# Shaping a minibinder against TsaE

Our target was the tRNA threonylcarbamoyladenosine biosynthesis protein TsaE, from Carboxydothermus.

Target sequence: MFLNSLQKEWGLMIEFISKEPEKTKKLGEYIGKNLPPGSIIILSGNLGAGKTLLVSGIVAGLGIKNRVKSPTFNLVHTYPGEKGNVNHFDLYRISASEFFALGMDEYFTDYDINLLEWGEKVAGELKKDYLKITLKNIAEGERKIKIESFGEKFKELMEALKKWS

Starting binder: MTIEEKIEFVKRAQRKVLKIFELLLVLRDTLIEEGGKDSPEAQKAEKLVKQAFDIHVGLRAIEKQLEAKL

Every structure and binding effect here was computed rather than measured.

## Around the target's F73 and R93

The first mutant, with the starting binder as template, was V26->D/R28->E/K64->W. V26 had rested on the target's F73 and R93, R28 had hydrogen-bonded to that arginine's backbone, and K64 had formed a salt bridge with target E106. According to the structural model, these mutations sharply decreased binding. No reliable pose emerged; perhaps losing nonpolar packing and polar links together was too costly.

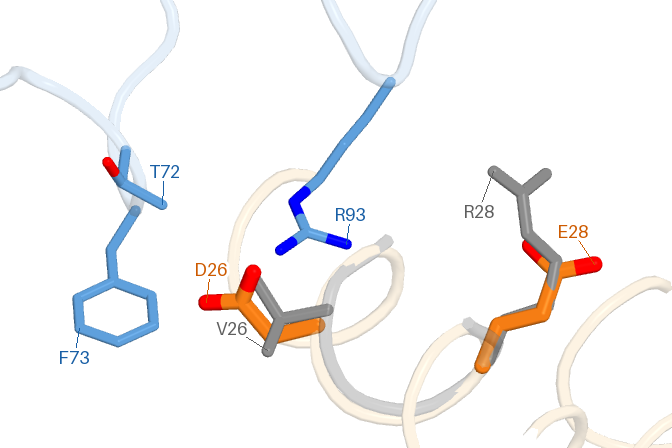
V26->D/R28->E overlaid on the template's pose near target T72, F73 and R93, with old side chains gray, new ones orange and target residues blue. Here and below, any dashes link polar atoms that lie close in one sampled model; the text counts only contacts that most of the models share.

V26->I/D29->L/R60->D changed the same valine and two residues salt-bridged to the target, D29 to R93 and R60 to E106. The prediction made this binder far worse at holding on. Its placement was uncertain, but leucine cannot form a salt bridge, and aspartate may have repelled E106.

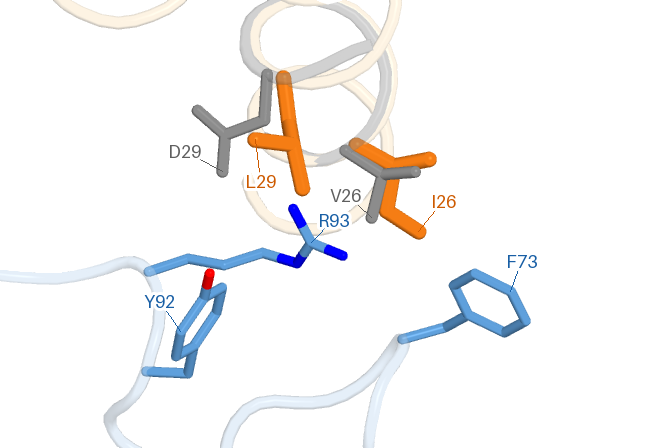
V26->I/D29->L overlaid on the template's pose near target F73, Y92 and R93.

## The target's N74–L75 loop and its neighbours

In K11->E/L18->F/E22->Q/G58->D, K11 and G58 had lacked steady partners, while L18 had touched target M104. E22 had lain against target N74 and L75, hydrogen-bonding to the latter's backbone. Our model estimated greatly diminished binding. Without a dependable structure, contacts could not explain why.

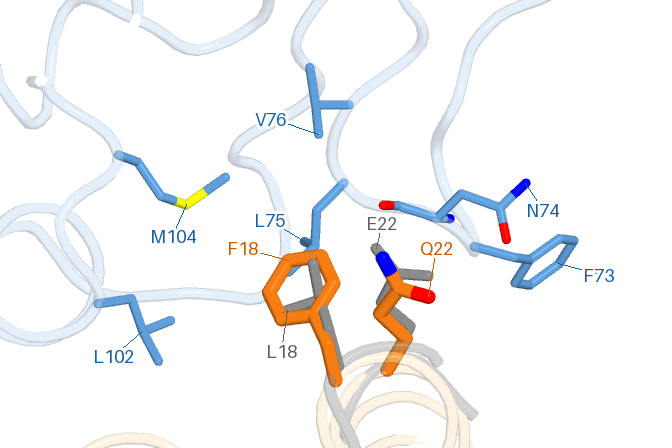
E22->Q/L18->F with target F73, N74, L75, V76, L102 and M104.

E22->D/L25->I/D29->T/F53->A altered that loop contact and the bridge to target R93. L25 had also met the target's R93 and I94, and F53 its helical E98, A101 and L102. This mutant was predicted to bind more loosely. The pose was unresolved, though the shorter side chains at 22 and 53 may have left gaps.

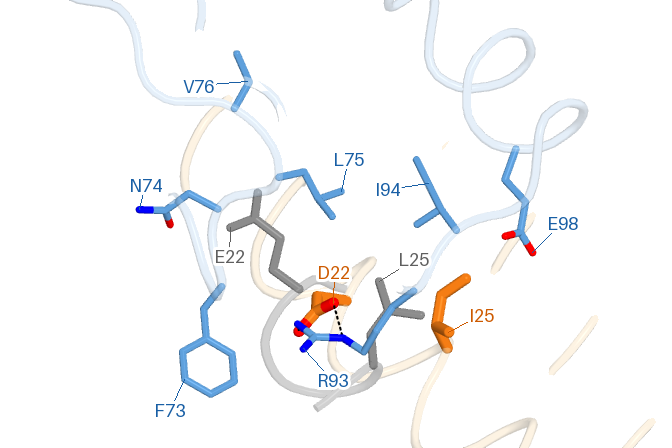
E22->D/L25->I with target F73, N74, L75, V76, R93, I94 and E98.

F21->L/E22->K/F53->L/K64->M revisited three of those positions and added F21, which had nestled among target L75, I94 and L102. In the structural model, binding decreased. No clear arrangement appeared; removing both aromatic rings possibly weakened packing.

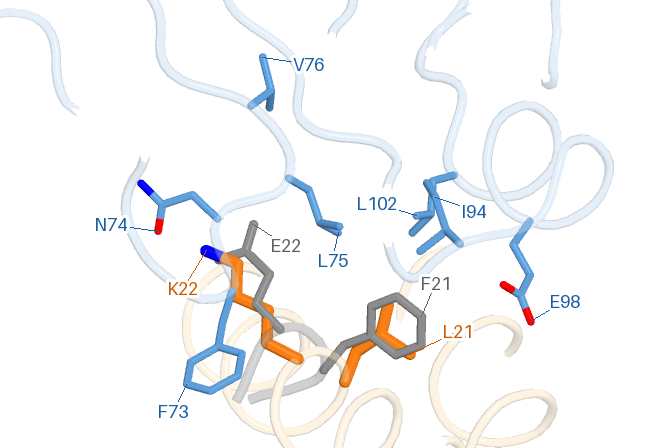
E22->K/F21->L with target F73, N74, L75, V76, I94, E98 and L102.

L18->M/E22->W/V57->F/R60->K replaced residues facing the target's M104, N74–L75 loop, A101 and E106, respectively. According to the prediction, the binder became much worse at holding its target. It could not be placed reliably, and the bulky new rings may have crowded the interface.

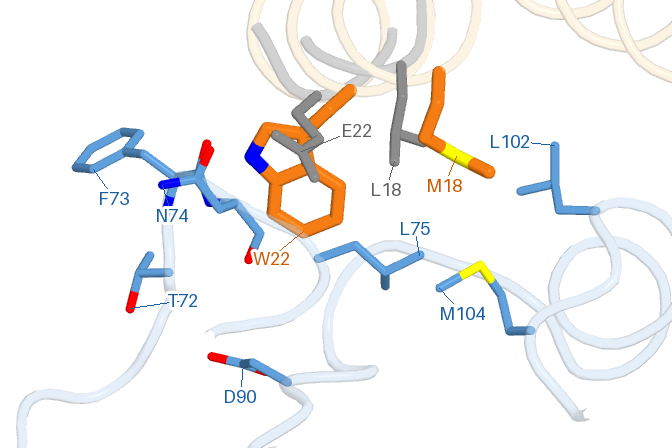
E22->W/L18->M with target T72, F73, N74, L75, D90, L102 and M104.

## From the target's L75 across to E106

D29->K/F53->I/K64->S changed the partners of target R93 and E106, plus the ring on the target's helix. Our model estimated that this diminished binding. I53 kept the ring's partners, but K29 only grazed target Y92 and R93, and S64 had no lasting contact. The lost salt bridges plausibly contributed, despite a new one from binder R28 to target E98.

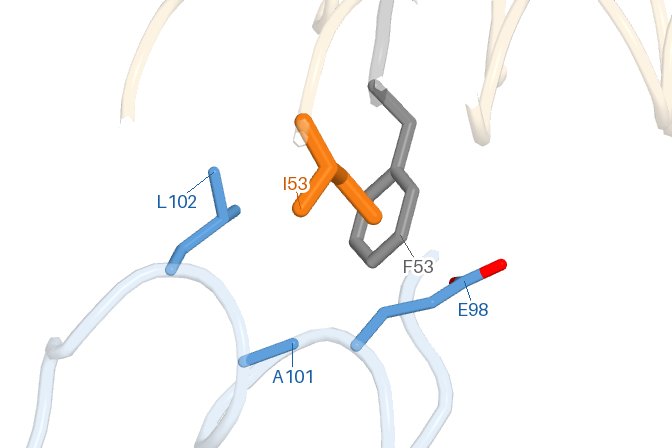
F53->I with target E98, A101 and L102.

L18->V shortened the side chain lying on target M104. The computed result was looser binding. Valine left M104 and merely brushed target L75, suggesting that this position needed more reach.

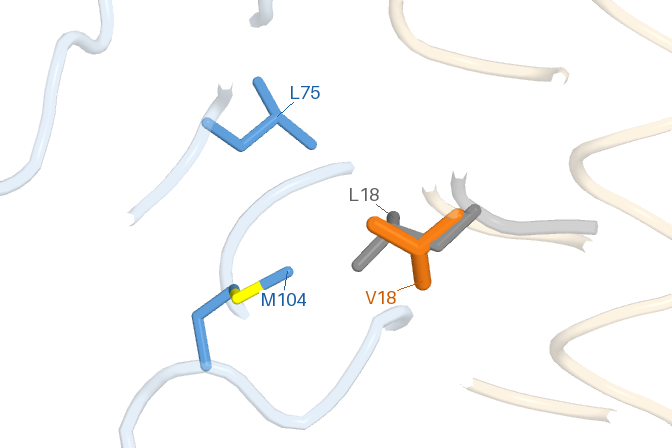
L18->V with target L75 and M104.

E22->A/F53->V/R60->M/K64->Q replaced the glutamate on the target's loop, the ring on its helix and both partners of its E106. According to the structural model, binding increased, and this became the template. A22 still fitted against target N74 and L75, V53 and M60 met target L102, and Q64 had no steady partner. Alanine may have spared the cost of burying a charge while methionine added nonpolar packing, but neither was tested alone.

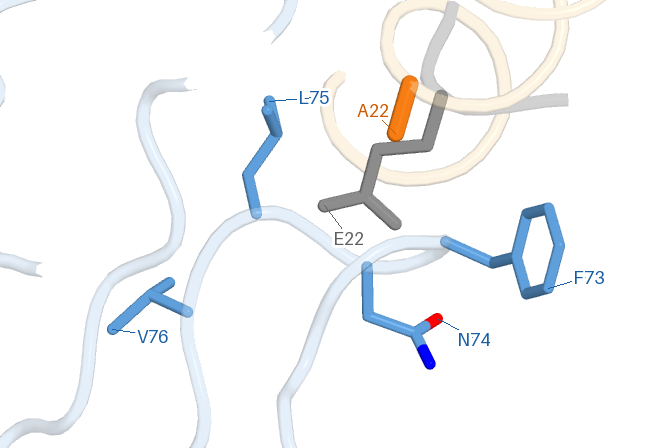
E22->A with target F73, N74, L75 and V76.

V57->I enlarged a residue that now only skimmed target A101. The prediction left the binder about as good at holding on, so V57 stayed. Isoleucine sat more fully against A101, apparently too small a gain to matter.

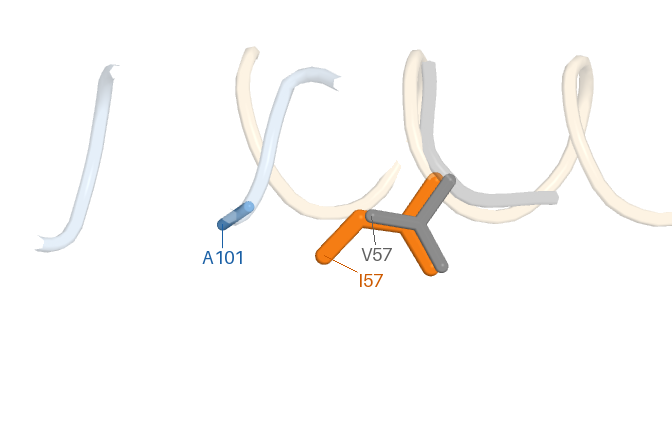
V57->I with target A101.

A22->V/D29->V/M60->E changed residues touching the target's N74–L75 loop, R93 and L102, respectively. Our model estimated a steep fall in binding. There was no trustworthy pose, but a missing salt bridge and a charge beside nonpolar L102 were plausible causes.

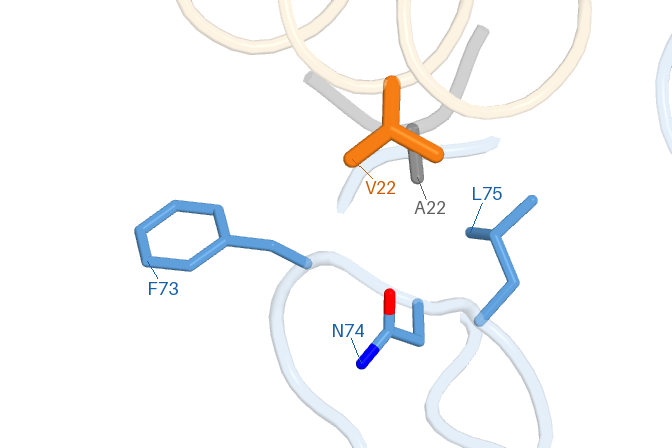
A22->V with target F73, N74 and L75.

## The nonpolar patch at the target's L75 and L102

L18->F put a ring where leucine now leaned on target L75. The mutant was predicted to bind more loosely than the template. Yet phenylalanine reached target L75, V76, L102 and M104, so the contacts did not explain the loss.

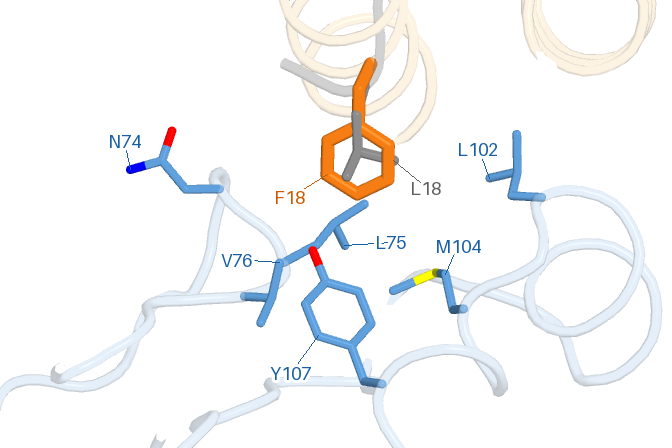
L18->F with target N74, L75, V76, L102, M104 and Y107.

F21->Y added a hydroxyl to the ring lying among target L75, I94, E98 and L102. Modelled binding decreased. Tyrosine kept those neighbours and hydrogen-bonded to E98, but that bond perhaps failed to repay the cost of taking the hydroxyl out of water.

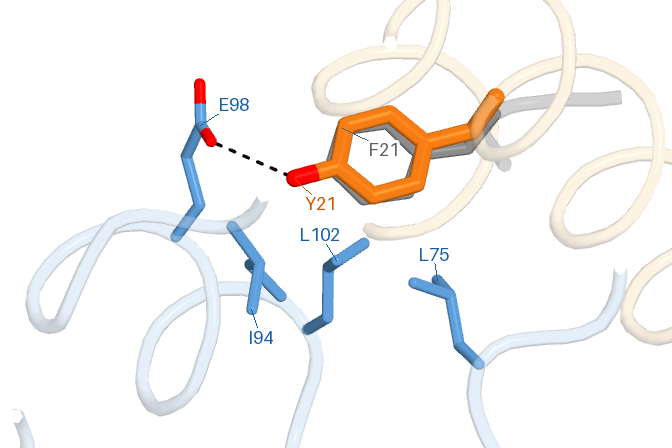
F21->Y with target L75, I94, E98 and L102.

F21->Q/A22->L/L23->S/R28->K changed that ring, the alanine on the target's loop, a leucine grazing its F73 and the arginine bonded to its R93 backbone. According to the prediction, the binder's hold became far worse. No convincing complex formed, possibly because glutamine suited the nonpolar patch poorly and leucine crowded the loop.

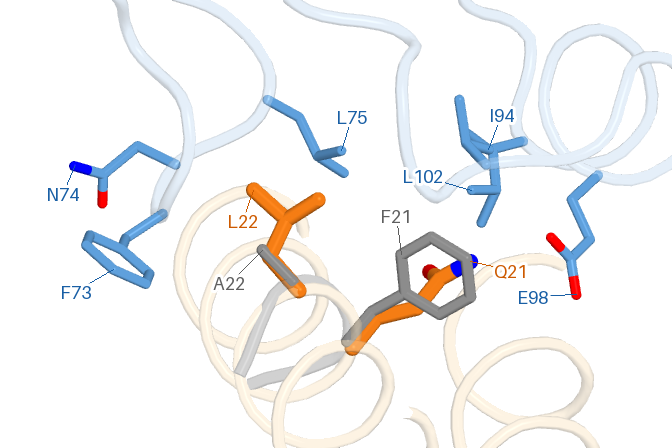
A22->L/F21->Q overlaid on the template's pose near target F73, N74, L75, I94, E98 and L102.

## The flanks at the target's F73 and E106

L23->K/E63->R/Q64->K introduced positive charges where L23 had brushed target F73 and the other two had lacked steady contacts. Our model estimated that this boosted binding, and it became the template. K23 still only grazed F73, while R63 and the restored K64 both formed salt bridges with target E106. Binder R28 also paired with target E98, and binder H56 hydrogen-bonded to the backbone of target L102. Better charge matching probably helped, though no single mutation could claim the credit.

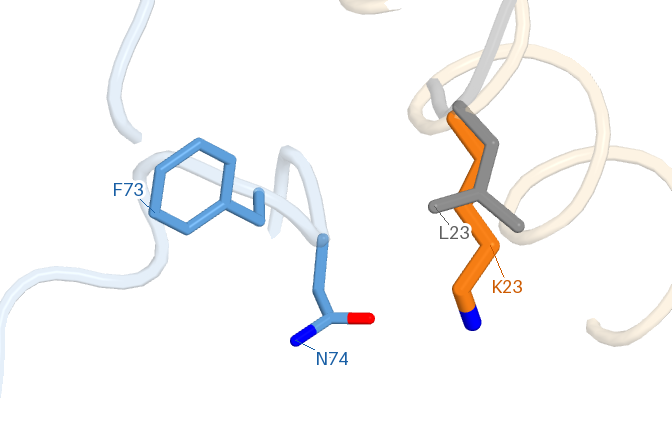
L23->K with target F73 and N74.

V26->Y replaced the valine on target F73 and R93. This mutant was expected to bind much like the template, which kept V26. Tyrosine touched the same partners while binder M60 lost target L102, so the extra bulk seemed to bring no net benefit.

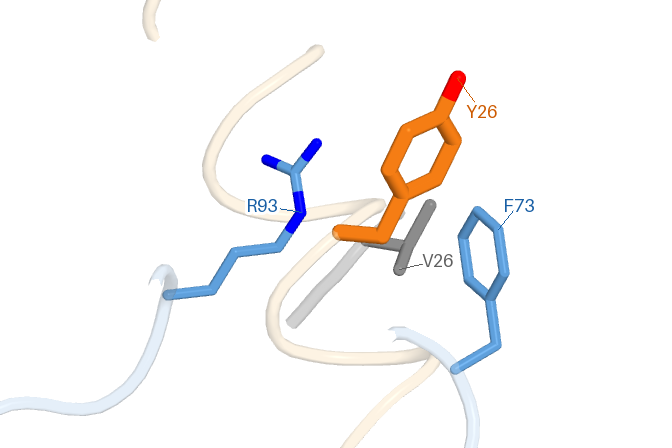
V26->Y with target F73 and R93.

## Along the target's E98–L102 helix

V53->F returned the starting residue to a position where valine had touched only target L102. According to the structural model, binding increased, and the mutation joined the template. The ring covered target E98, A101 and L102, and binder K23 gained a hydrogen bond to target N74. Broader coverage likely outweighed contacts lost elsewhere with target I94 and E98. The earlier mutant containing F53->V may therefore have improved in spite of that mutation.

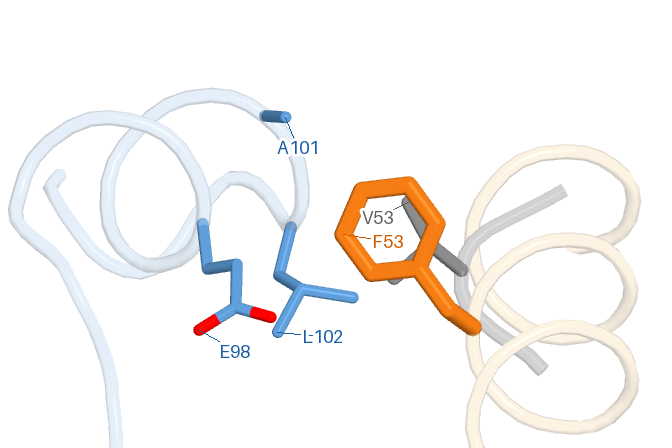
V53->F with target E98, A101 and L102.

L18->Y/H56->L/R63->K changed residues contacting target L75, L102 and E106, respectively. The prediction made the binder far worse at holding the target. L56 and K63 kept their partners, but Y18 left L75 for target L102 and M104, hydrogen-bonding to the L102 backbone. Binder K23 and K64 lost their links to target N74 and E106. The larger ring may have displaced the binder, though its effect was not isolated.

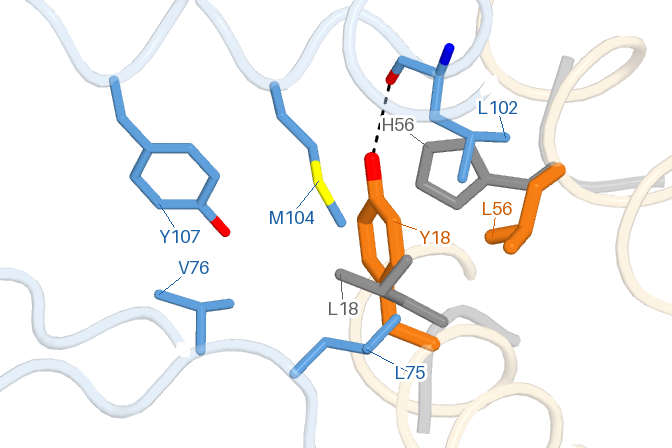
L18->Y/H56->L with target L75, V76, L102, M104 and Y107.

F21->D put an acid where the ring had met target L75, I94 and L102. Our model estimated severely diminished binding. Aspartate scarcely reached L102, and was probably both too short and too polar for this patch.

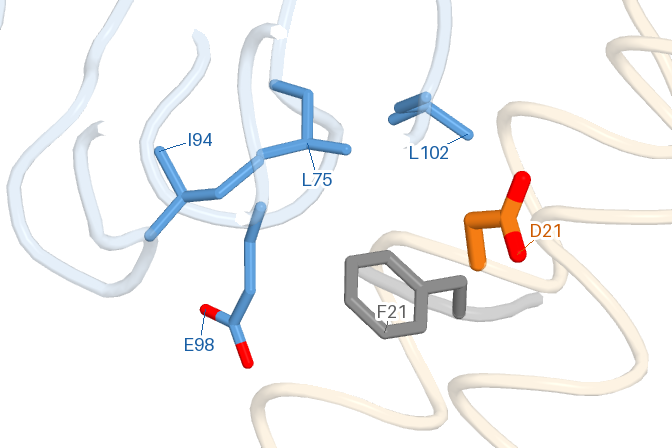
F21->D with target L75, I94, E98 and L102.

## The whole interface

The best design carried E22->A/L23->K/R60->M/E63->R, with F53 and K64 back as they began. It was predicted to bind far better than the start, with a confidently modelled interface.

Final binder: MTIEEKIEFVKRAQRKVLKIFAKLLVLRDTLIEEGGKDSPEAQKAEKLVKQAFDIHVGLMAIRKQLEAKL

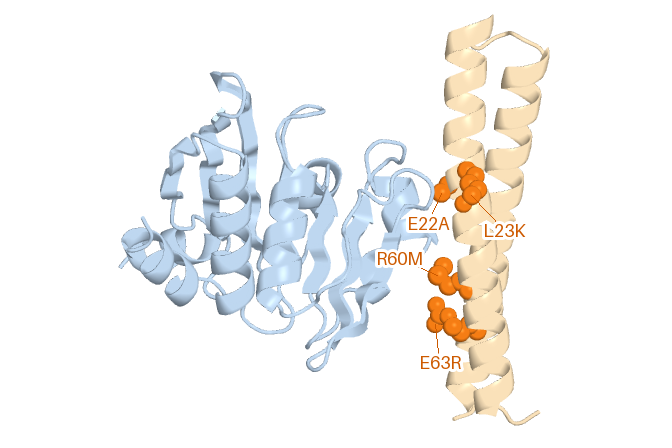
The final complex, with the target pale blue, the binder pale orange and side chains differing from the start as orange spheres.

So what did this target want? The predictions favored a nonpolar centre, with binder F21 against target L75, I94 and L102, binder F53 across the target's helix, and a medium-sized leucine at 18 beside target L75. Single mutations supported each of those choices.

Around that centre, the evidence came from combined mutations. The predictions favored a small A22 and a hydrogen-bonding K23 at the target's N74–L75 loop, a nonpolar M60 on its L102, an acidic D29 opposite its R93, and basic R63 and K64 opposite its E106. Isoleucine at 57 and tyrosine at 26 were tolerated without clear benefit.

The predictions argued against valine or an aromatic ring at 18, a hydroxyl or negative charge at 21, and, less directly, acids at 26 or 60 and the loss of D29. Extra contacts alone did not ensure better predicted binding: each side chain's size and polarity also had to suit its patch of the target.